Side-chain changes in a nanobody designed against ribonuclease VapC

The target was the bacterial ribonuclease VapC.

Target sequence: MIVLDTHAFLWWGQRNRRLTRAALRAIERSPRRGVAAVTLWELARLAEQQRIKVDVDIEAWLEEALAQEGVELLPITPGVAARSTRLGAFHADPADRLIVATALVHDVPLVTADSAITDSGVVETIW

Starting nanobody, numbered sequentially along the chain: QVQLVESGGGLVQAGGSLRLSCAASGSGLNIFEMGWYRQAPGKQREVVATSAKSGKTNYADSVKGRFTISRDNDKNTVDLQMNNLKPEDTADYYCRAVIPRGIFLFESYWGQGTQVTVSS

Structure prediction before any mutation:
Amino acid sequence: MIVLDTHAFLWWGQRNRRLTRAALRAIERSPRRGVAAVTLWELARLAEQQRIKVDVDIEAWLEEALAQEGVELLPITPGVAARSTRLGAFHADPADRLIVATALVHDVPLVTADSAITDSGVVETIW
Amino acid sequence: QVQLVESGGGLVQAGGSLRLSCAASGSGLNIFEMGWYRQAPGKQREVVATSAKSGKTNYADSVKGRFTISRDNDKNTVDLQMNNLKPEDTADYYCRAVIPRGIFLFESYWGQGTQVTVSS
């Protein structure tokens, strides 16, 4: 399994060229594509802020995205929540911490373009 | 390709009723959402009512309690029952179908419109 961060999940769905060939290959080779629960909230927020265009019902839009083959919604378990507070020197907003913690709890790489996450070394990243 | 055909528009007195119908045609239709939109002269097109494949419906505040949207997923039809019509409901009414073409990729199809005129 791999975990996609919010933009990786969005760009993969859109077939967006911002997704690198290495990231695309890693996603497509994995039979299981983990999405942290907080990613749903981040997508809804991006739509509310008009940073992405969603002109259909947002709840139905998110349901369709999760129905993709191999996509698994990963909950904020007690282990994920606790781990998100113990990321050492990694300073990030709560959503990024929860996404990183989700990948760490499942012991899998995170697909992300965020250089702050990659440079922190707190989780194995793919890009 | 998807084609939408509207029917049921016309002239009606205030307080009256009309039923609009829209049928989507084409092969292999997987319609995510169907809806009715309207455009009055000199105004922007606005949503009237929508019905998702899940059965979730949404209405503009101006039509709540007066209009009812219904969808038949097997026939790919959407109807709008319009009751207690008012002169401000006068507009061209358009059917819209939204079809997923991939993850986060949606394509909208529009009907040619049907005129509704509500006389005082």

However plausible they seem, all structures and binding effects described here were computed, not measured.

Trial 1 introduced p.Lys56Arg in CDR2 and p.Phe106Tyr in CDR3. Within the binder, these changes greatly increased predicted affinity for the target. Lys56 had formed salt bridges with target Asp57 and Glu59; arginine, with its broader charged group, also reached Glu63. Phe106 had rested against target Trp61 and Glu64, whereas tyrosine lay against Val56 and Trp61 and hydrogen-bonded to the side chain and backbone of Asp55. Both changes added polar bonds suited to an acidic surface, so either could have helped. This variant became the template, the design on which further changes were made.

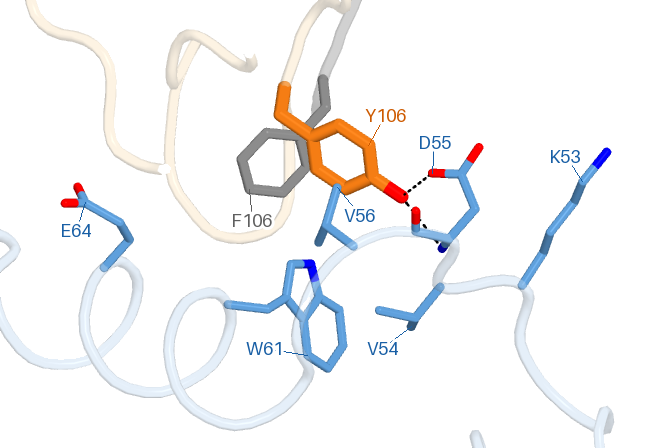
The p.Phe106Tyr change, with the old side chain in gray, the new one in orange, and target residues including Asp55, Val56 and Trp61 in blue. Each close-up shows one of several predicted models, with close polar atoms joined by dashes; the text counts only contacts that most of the models share.

In trial 2, the CDR3 changes p.Arg96Asn and p.Tyr106Phe were predicted to be highly detrimental to binding relative to the template, which was kept. The variant could not be placed reliably on the target. Binder Arg96 had made a salt bridge with target Asp55 and a hydrogen bond to its backbone. Removing that charge along with the tyrosine hydroxyl probably left Asp55 without its partners.

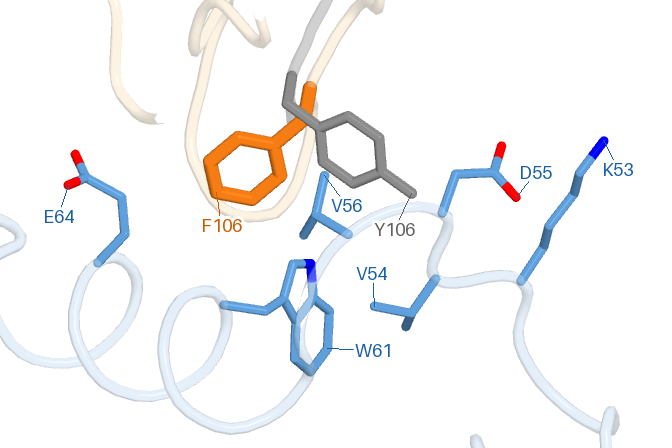
The p.Tyr106Phe change beside target Asp55, Val56 and Trp61.

Trial 3 combined p.Arg56Lys with p.Gly102Phe in CDR3. The modelled effect was a much looser hold on the target. Gly102 had only grazed target Gln68, while phenylalanine reached Trp12, Gly13 and Arg15. Lysine, however, gave up the salt bridge to target Glu63. That loss, or strain from replacing a flexible glycine, may have outweighed the added contact. Neither change was kept.

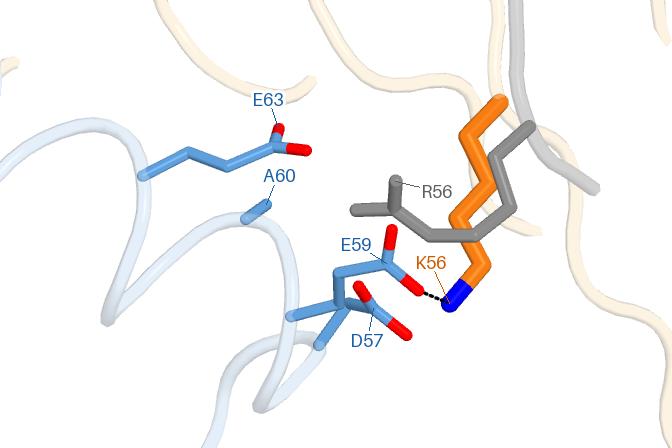
The p.Arg56Lys change near target Asp57, Glu59 and Glu63.

Trial 4 made p.Phe104Ser and p.Leu105Met in CDR3. Per the model, the pair probably lowered affinity sharply, and it was discarded. Binder Phe104 had nestled among target Phe9, Leu10, Leu43, Trp61 and Ala65, and binder Leu105 had touched target Gln14. No dependable complex emerged, but a small, polar serine would be expected to fill that hydrophobic pocket poorly.

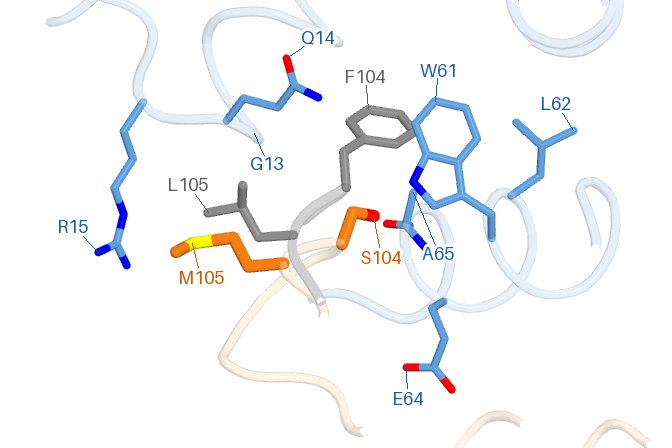
The p.Phe104Ser and p.Leu105Met changes, laid onto the template's pose near target Gln14, Trp61 and Ala65.

In trial 5, p.Ile99Val and p.Pro100Ala in CDR3 were a predicted gain for binding. Position 99 had no lasting target contact with either side chain, and alanine touched target Glu64 as proline had, so these contacts did not explain the result. Elsewhere, binder Asn30 gained a hydrogen bond and binder Lys53 a salt bridge, both to target Glu64, perhaps because the loops settled differently. Both changes entered the template.

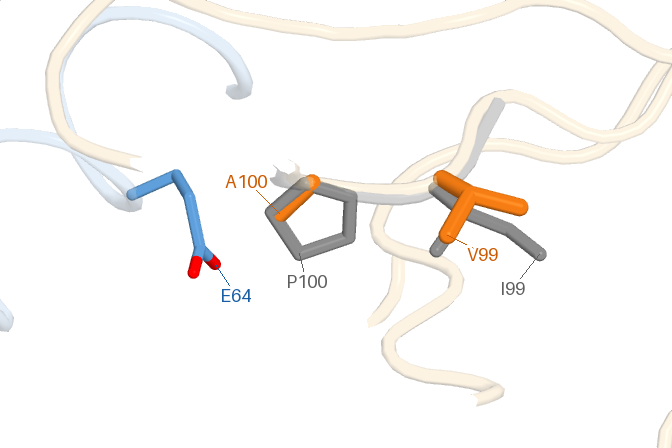
The p.Pro100Ala and p.Ile99Val changes with target Glu64.

Trial 6 brought together p.Glu33Gln in CDR1, p.Asn58Arg in CDR2 and p.Phe104Leu. Against the target, this form was predicted to perform better than the template, and replaced it. Glutamine kept the hydrogen bond to the backbone of target Asp57 while removing a negative charge close to that aspartate. Arginine exchanged a hydrogen bond to target Asp57 for salt bridges with Asp57 and Glu59. Leucine preserved the pocket contacts, added target Gly13 and hydrogen-bonded through its own backbone to target Trp61. Better charge matching and better fit were both plausible causes, and the trial did not separate them.

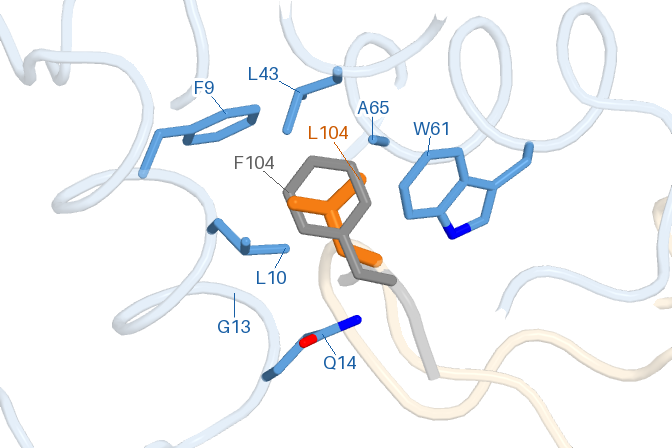
The p.Phe104Leu change among target Phe9, Leu10, Leu43, Trp61 and Ala65.

In trial 7, p.Ser54His in CDR2 and p.Leu104Met greatly decreased the binder's computed affinity, and the template stood. The variant's position on the target was uncertain. Binder Ser54 had only brushed target Glu63, so there was little contact to lose. Histidine may have crowded that site, or flexible methionine may have fitted the pocket less well than leucine.

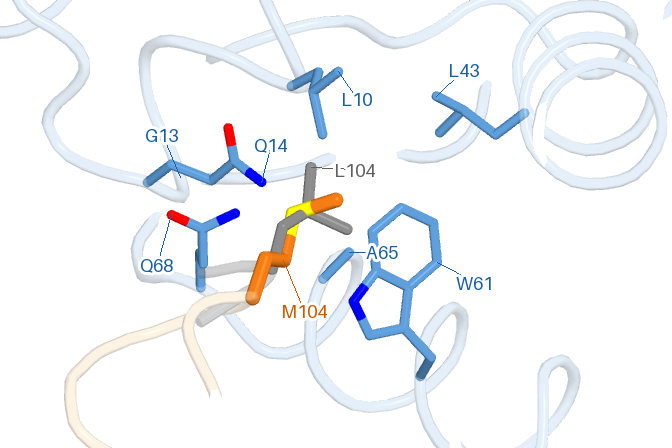
The p.Leu104Met change among target Leu10, Leu43 and Trp61.

Trial 8 tested p.Phe32Trp in CDR1 with p.Ile103Val and p.Leu104Ile in CDR3. The set was predicted to be very detrimental to binding and was dropped. Binder Phe32 had lain against target Val56, Ala60, Trp61 and Glu64, and binder Ile103 against target Phe9, Trp12, Gly13, Ala65, Gln68 and Val71. No trustworthy arrangement was found for the variant. Since all the replacements were hydrophobic, size and branching probably mattered too.

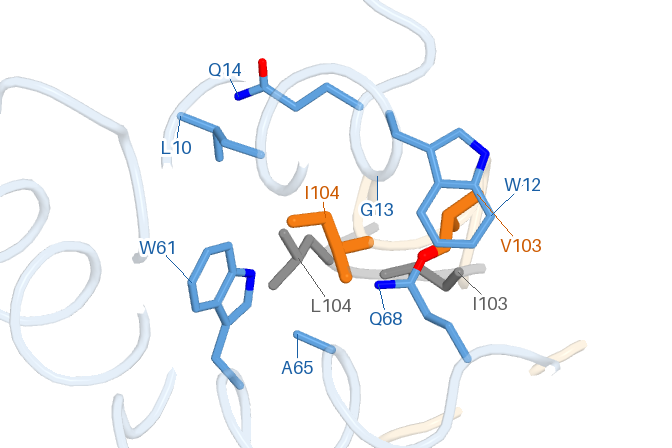
The p.Leu104Ile and p.Ile103Val changes near target Leu10, Trp12, Trp61 and Gln68.

Trial 9 paired p.Leu104Met with p.Leu105Phe. The predicted hold on the target was far looser, and the template was retained. Methionine stayed in the pocket but lost target Phe9, Gly13 and the hydrogen bond to Trp61. Phenylalanine did not maintain the contact with target Gln14, and binder Ile103 parted from target Val71. Together these losses suggested a less well seated CDR3.

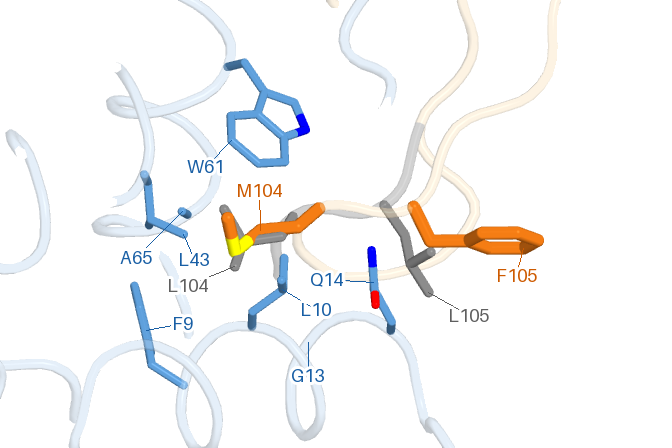
The p.Leu104Met and p.Leu105Phe changes near target Phe9, Gln14 and Trp61.

Trial 10 made p.Asn30Tyr in CDR1 and p.Leu105Gly. According to the model, they probably lowered affinity, and neither was adopted. The hydrogen bond from binder Asn30 to target Glu64 vanished, as did the contact of binder Leu105 with target Gln14, and neither new residue engaged the target steadily. Binder Lys53 also lost its salt bridge to target Glu64, which may have added to the cost.

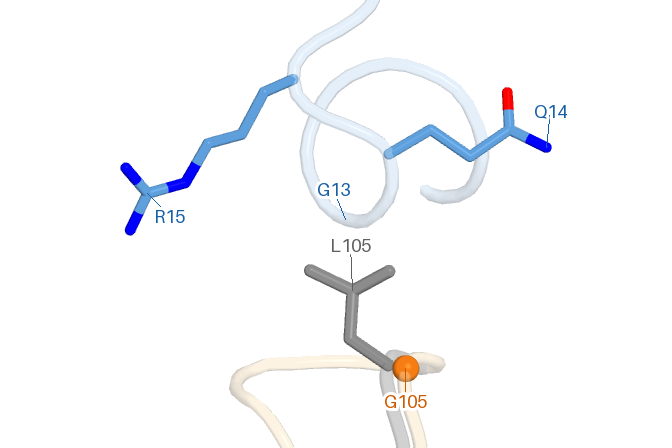
The p.Leu105Gly change beside target Gly13, Gln14 and Arg15.

In trial 11, p.Arg56Gln and p.Arg58Lys were a large predicted loss for binding and were set aside. The complex could not be modelled with confidence. Glutamine removed a positive charge facing target Asp57, Glu59 and Glu63, while lysine offered fewer hydrogen-bond donors than arginine, so the network of salt bridges probably suffered.

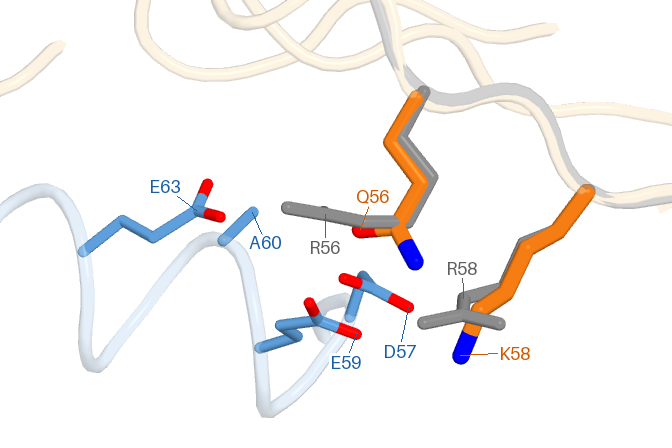
The p.Arg56Gln and p.Arg58Lys changes, laid onto the template's pose near target Asp57, Glu59 and Glu63.

Trial 12 combined p.Lys53Met in CDR2 with p.Arg58Lys and p.Leu104Trp. This form performed far worse than the template in the prediction and was not kept. Uncharged methionine lost the salt bridge to target Glu64, and the new lysine only skimmed target Asp57 and Ile58. Tryptophan made new hydrogen bonds but no longer reached target Phe9 or Leu43. The whole binder shifted, possibly to accommodate the larger ring.

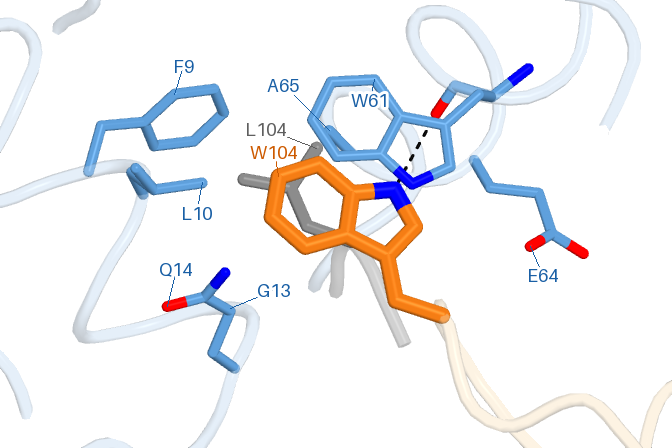
The p.Leu104Trp change among target Phe9, Gln14, Trp61 and Glu64.

In trial 13, p.Asn30Tyr and p.Tyr106Leu sharply decreased the binder's expected affinity, leaving the template unchanged. No clear binding mode emerged. The first change had still allowed a defined complex in trial 10, which cast suspicion on leucine: it lacked both the hydroxyl for target Asp55 and the ring that had met target Val56 and Trp61.

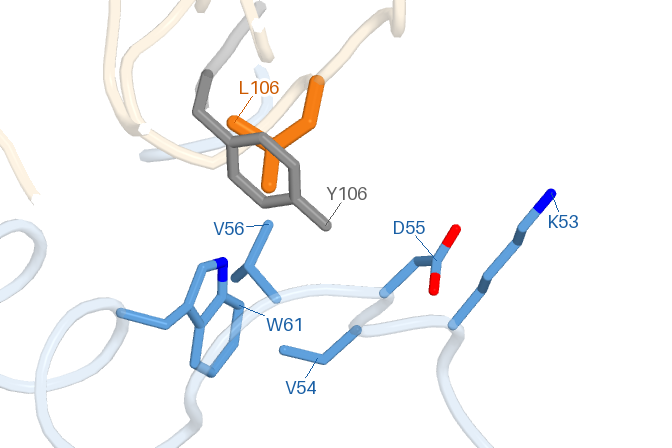
The p.Tyr106Leu change beside target Asp55, Val56 and Trp61.

Trial 14 introduced p.Ile103Thr, p.Leu104Tyr and p.Leu105Gln. Relative to the template, they were computed to be strongly detrimental to binding and were discarded. The variant had no reliable placement. Each change put a polar group into a hydrophobic stretch of CDR3, probably making it costlier to bury against the target's helices.

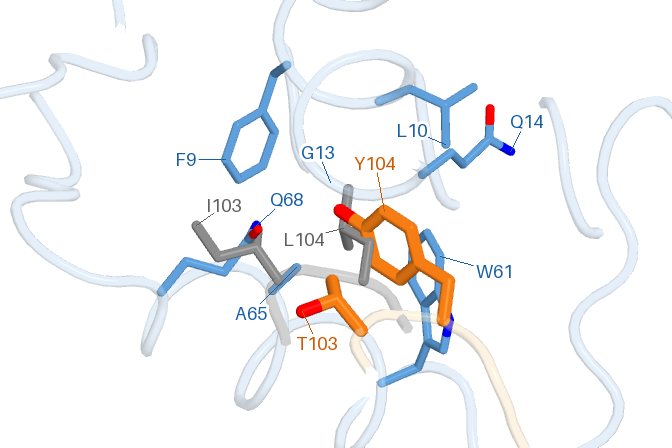
The p.Leu104Tyr and p.Ile103Thr changes near target Phe9, Leu10, Trp61 and Gln68.

Trial 15 made p.Phe32Tyr, p.Arg96Lys and p.Ala100Pro. The modelled hold was much looser, so the template stayed. With the binding geometry unresolved, the cause was uncertain. Proline reversed part of trial 5, lysine may have paired less well with target Asp55, and tyrosine added a hydroxyl at a largely nonpolar contact.

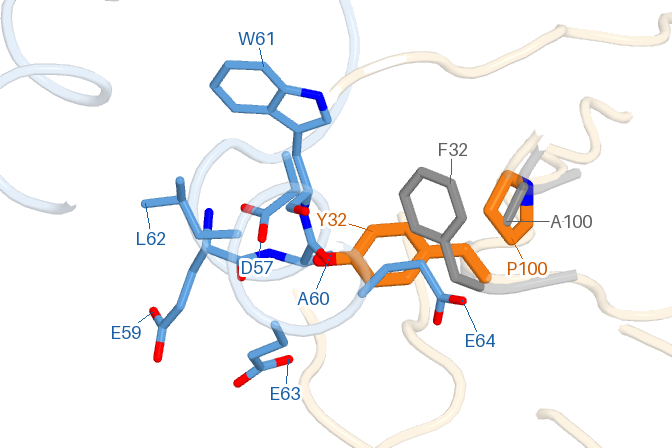
The p.Phe32Tyr and p.Ala100Pro changes, laid onto the template's pose near target Ala60, Trp61 and Glu64.

Trial 16 joined p.Val98Phe in CDR3 with p.Leu104Tyr. Per the model, the pair probably reduced affinity greatly, and it was dropped. Binder Val98 had rested against target Val56, and binder Leu104 had occupied the pocket. Aromatic rings may have overfilled either site, although no convincing complex was available to show this.

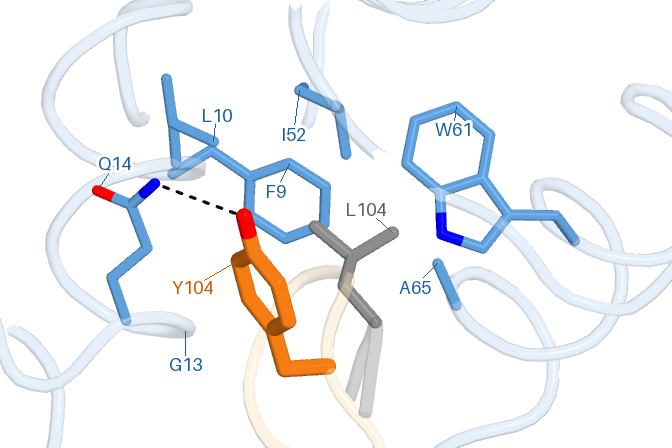
The p.Leu104Tyr change among target Phe9, Leu10, Ile52 and Trp61.

The best design overall was the template from trial 6, predicted to bind far better than the starting nanobody. It carried p.Glu33Gln, p.Lys56Arg, p.Asn58Arg, p.Ile99Val, p.Pro100Ala, p.Phe104Leu and p.Phe106Tyr, and its interface was modelled with confidence.

Final sequence: QVQLVESGGGLVQAGGSLRLSCAASGSGLNIFQMGWYRQAPGKQREVVATSAKSGRTRYADSVKGRFTISRDNDKNTVDLQMNNLKPEDTADYYCRAVVARGILLYESYWGQGTQVTVSS

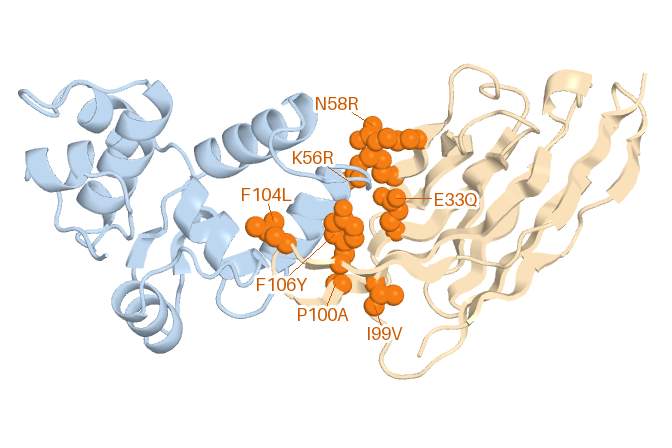
The whole final complex, with the target in pale blue, the binder in pale orange and the side chains that differ from the start as orange spheres.

The predictions favored a binder that met the target's acidic stretch, from Asp55 to Glu64, with positive charges and hydrogen bonds. On the binder, this meant arginine at 56, 58 and 96, lysine at 53, neutral amides at 30 and 33, and tyrosine at 106. For the hydrophobic surface around target Phe9, Val56 and Trp61, they favored binder Leu104 in the pocket, supported by Ile103, Phe32 and Val98, with Ala100 and Leu105 alongside.

The predictions disfavored variants that shortened the arginines, removed the Tyr106 hydroxyl, made binder positions 103 to 105 polar, or enlarged or reshaped the fitted hydrophobic side chains. Because every trial combined changes, these preferences applied more firmly to the combinations than to any single residue.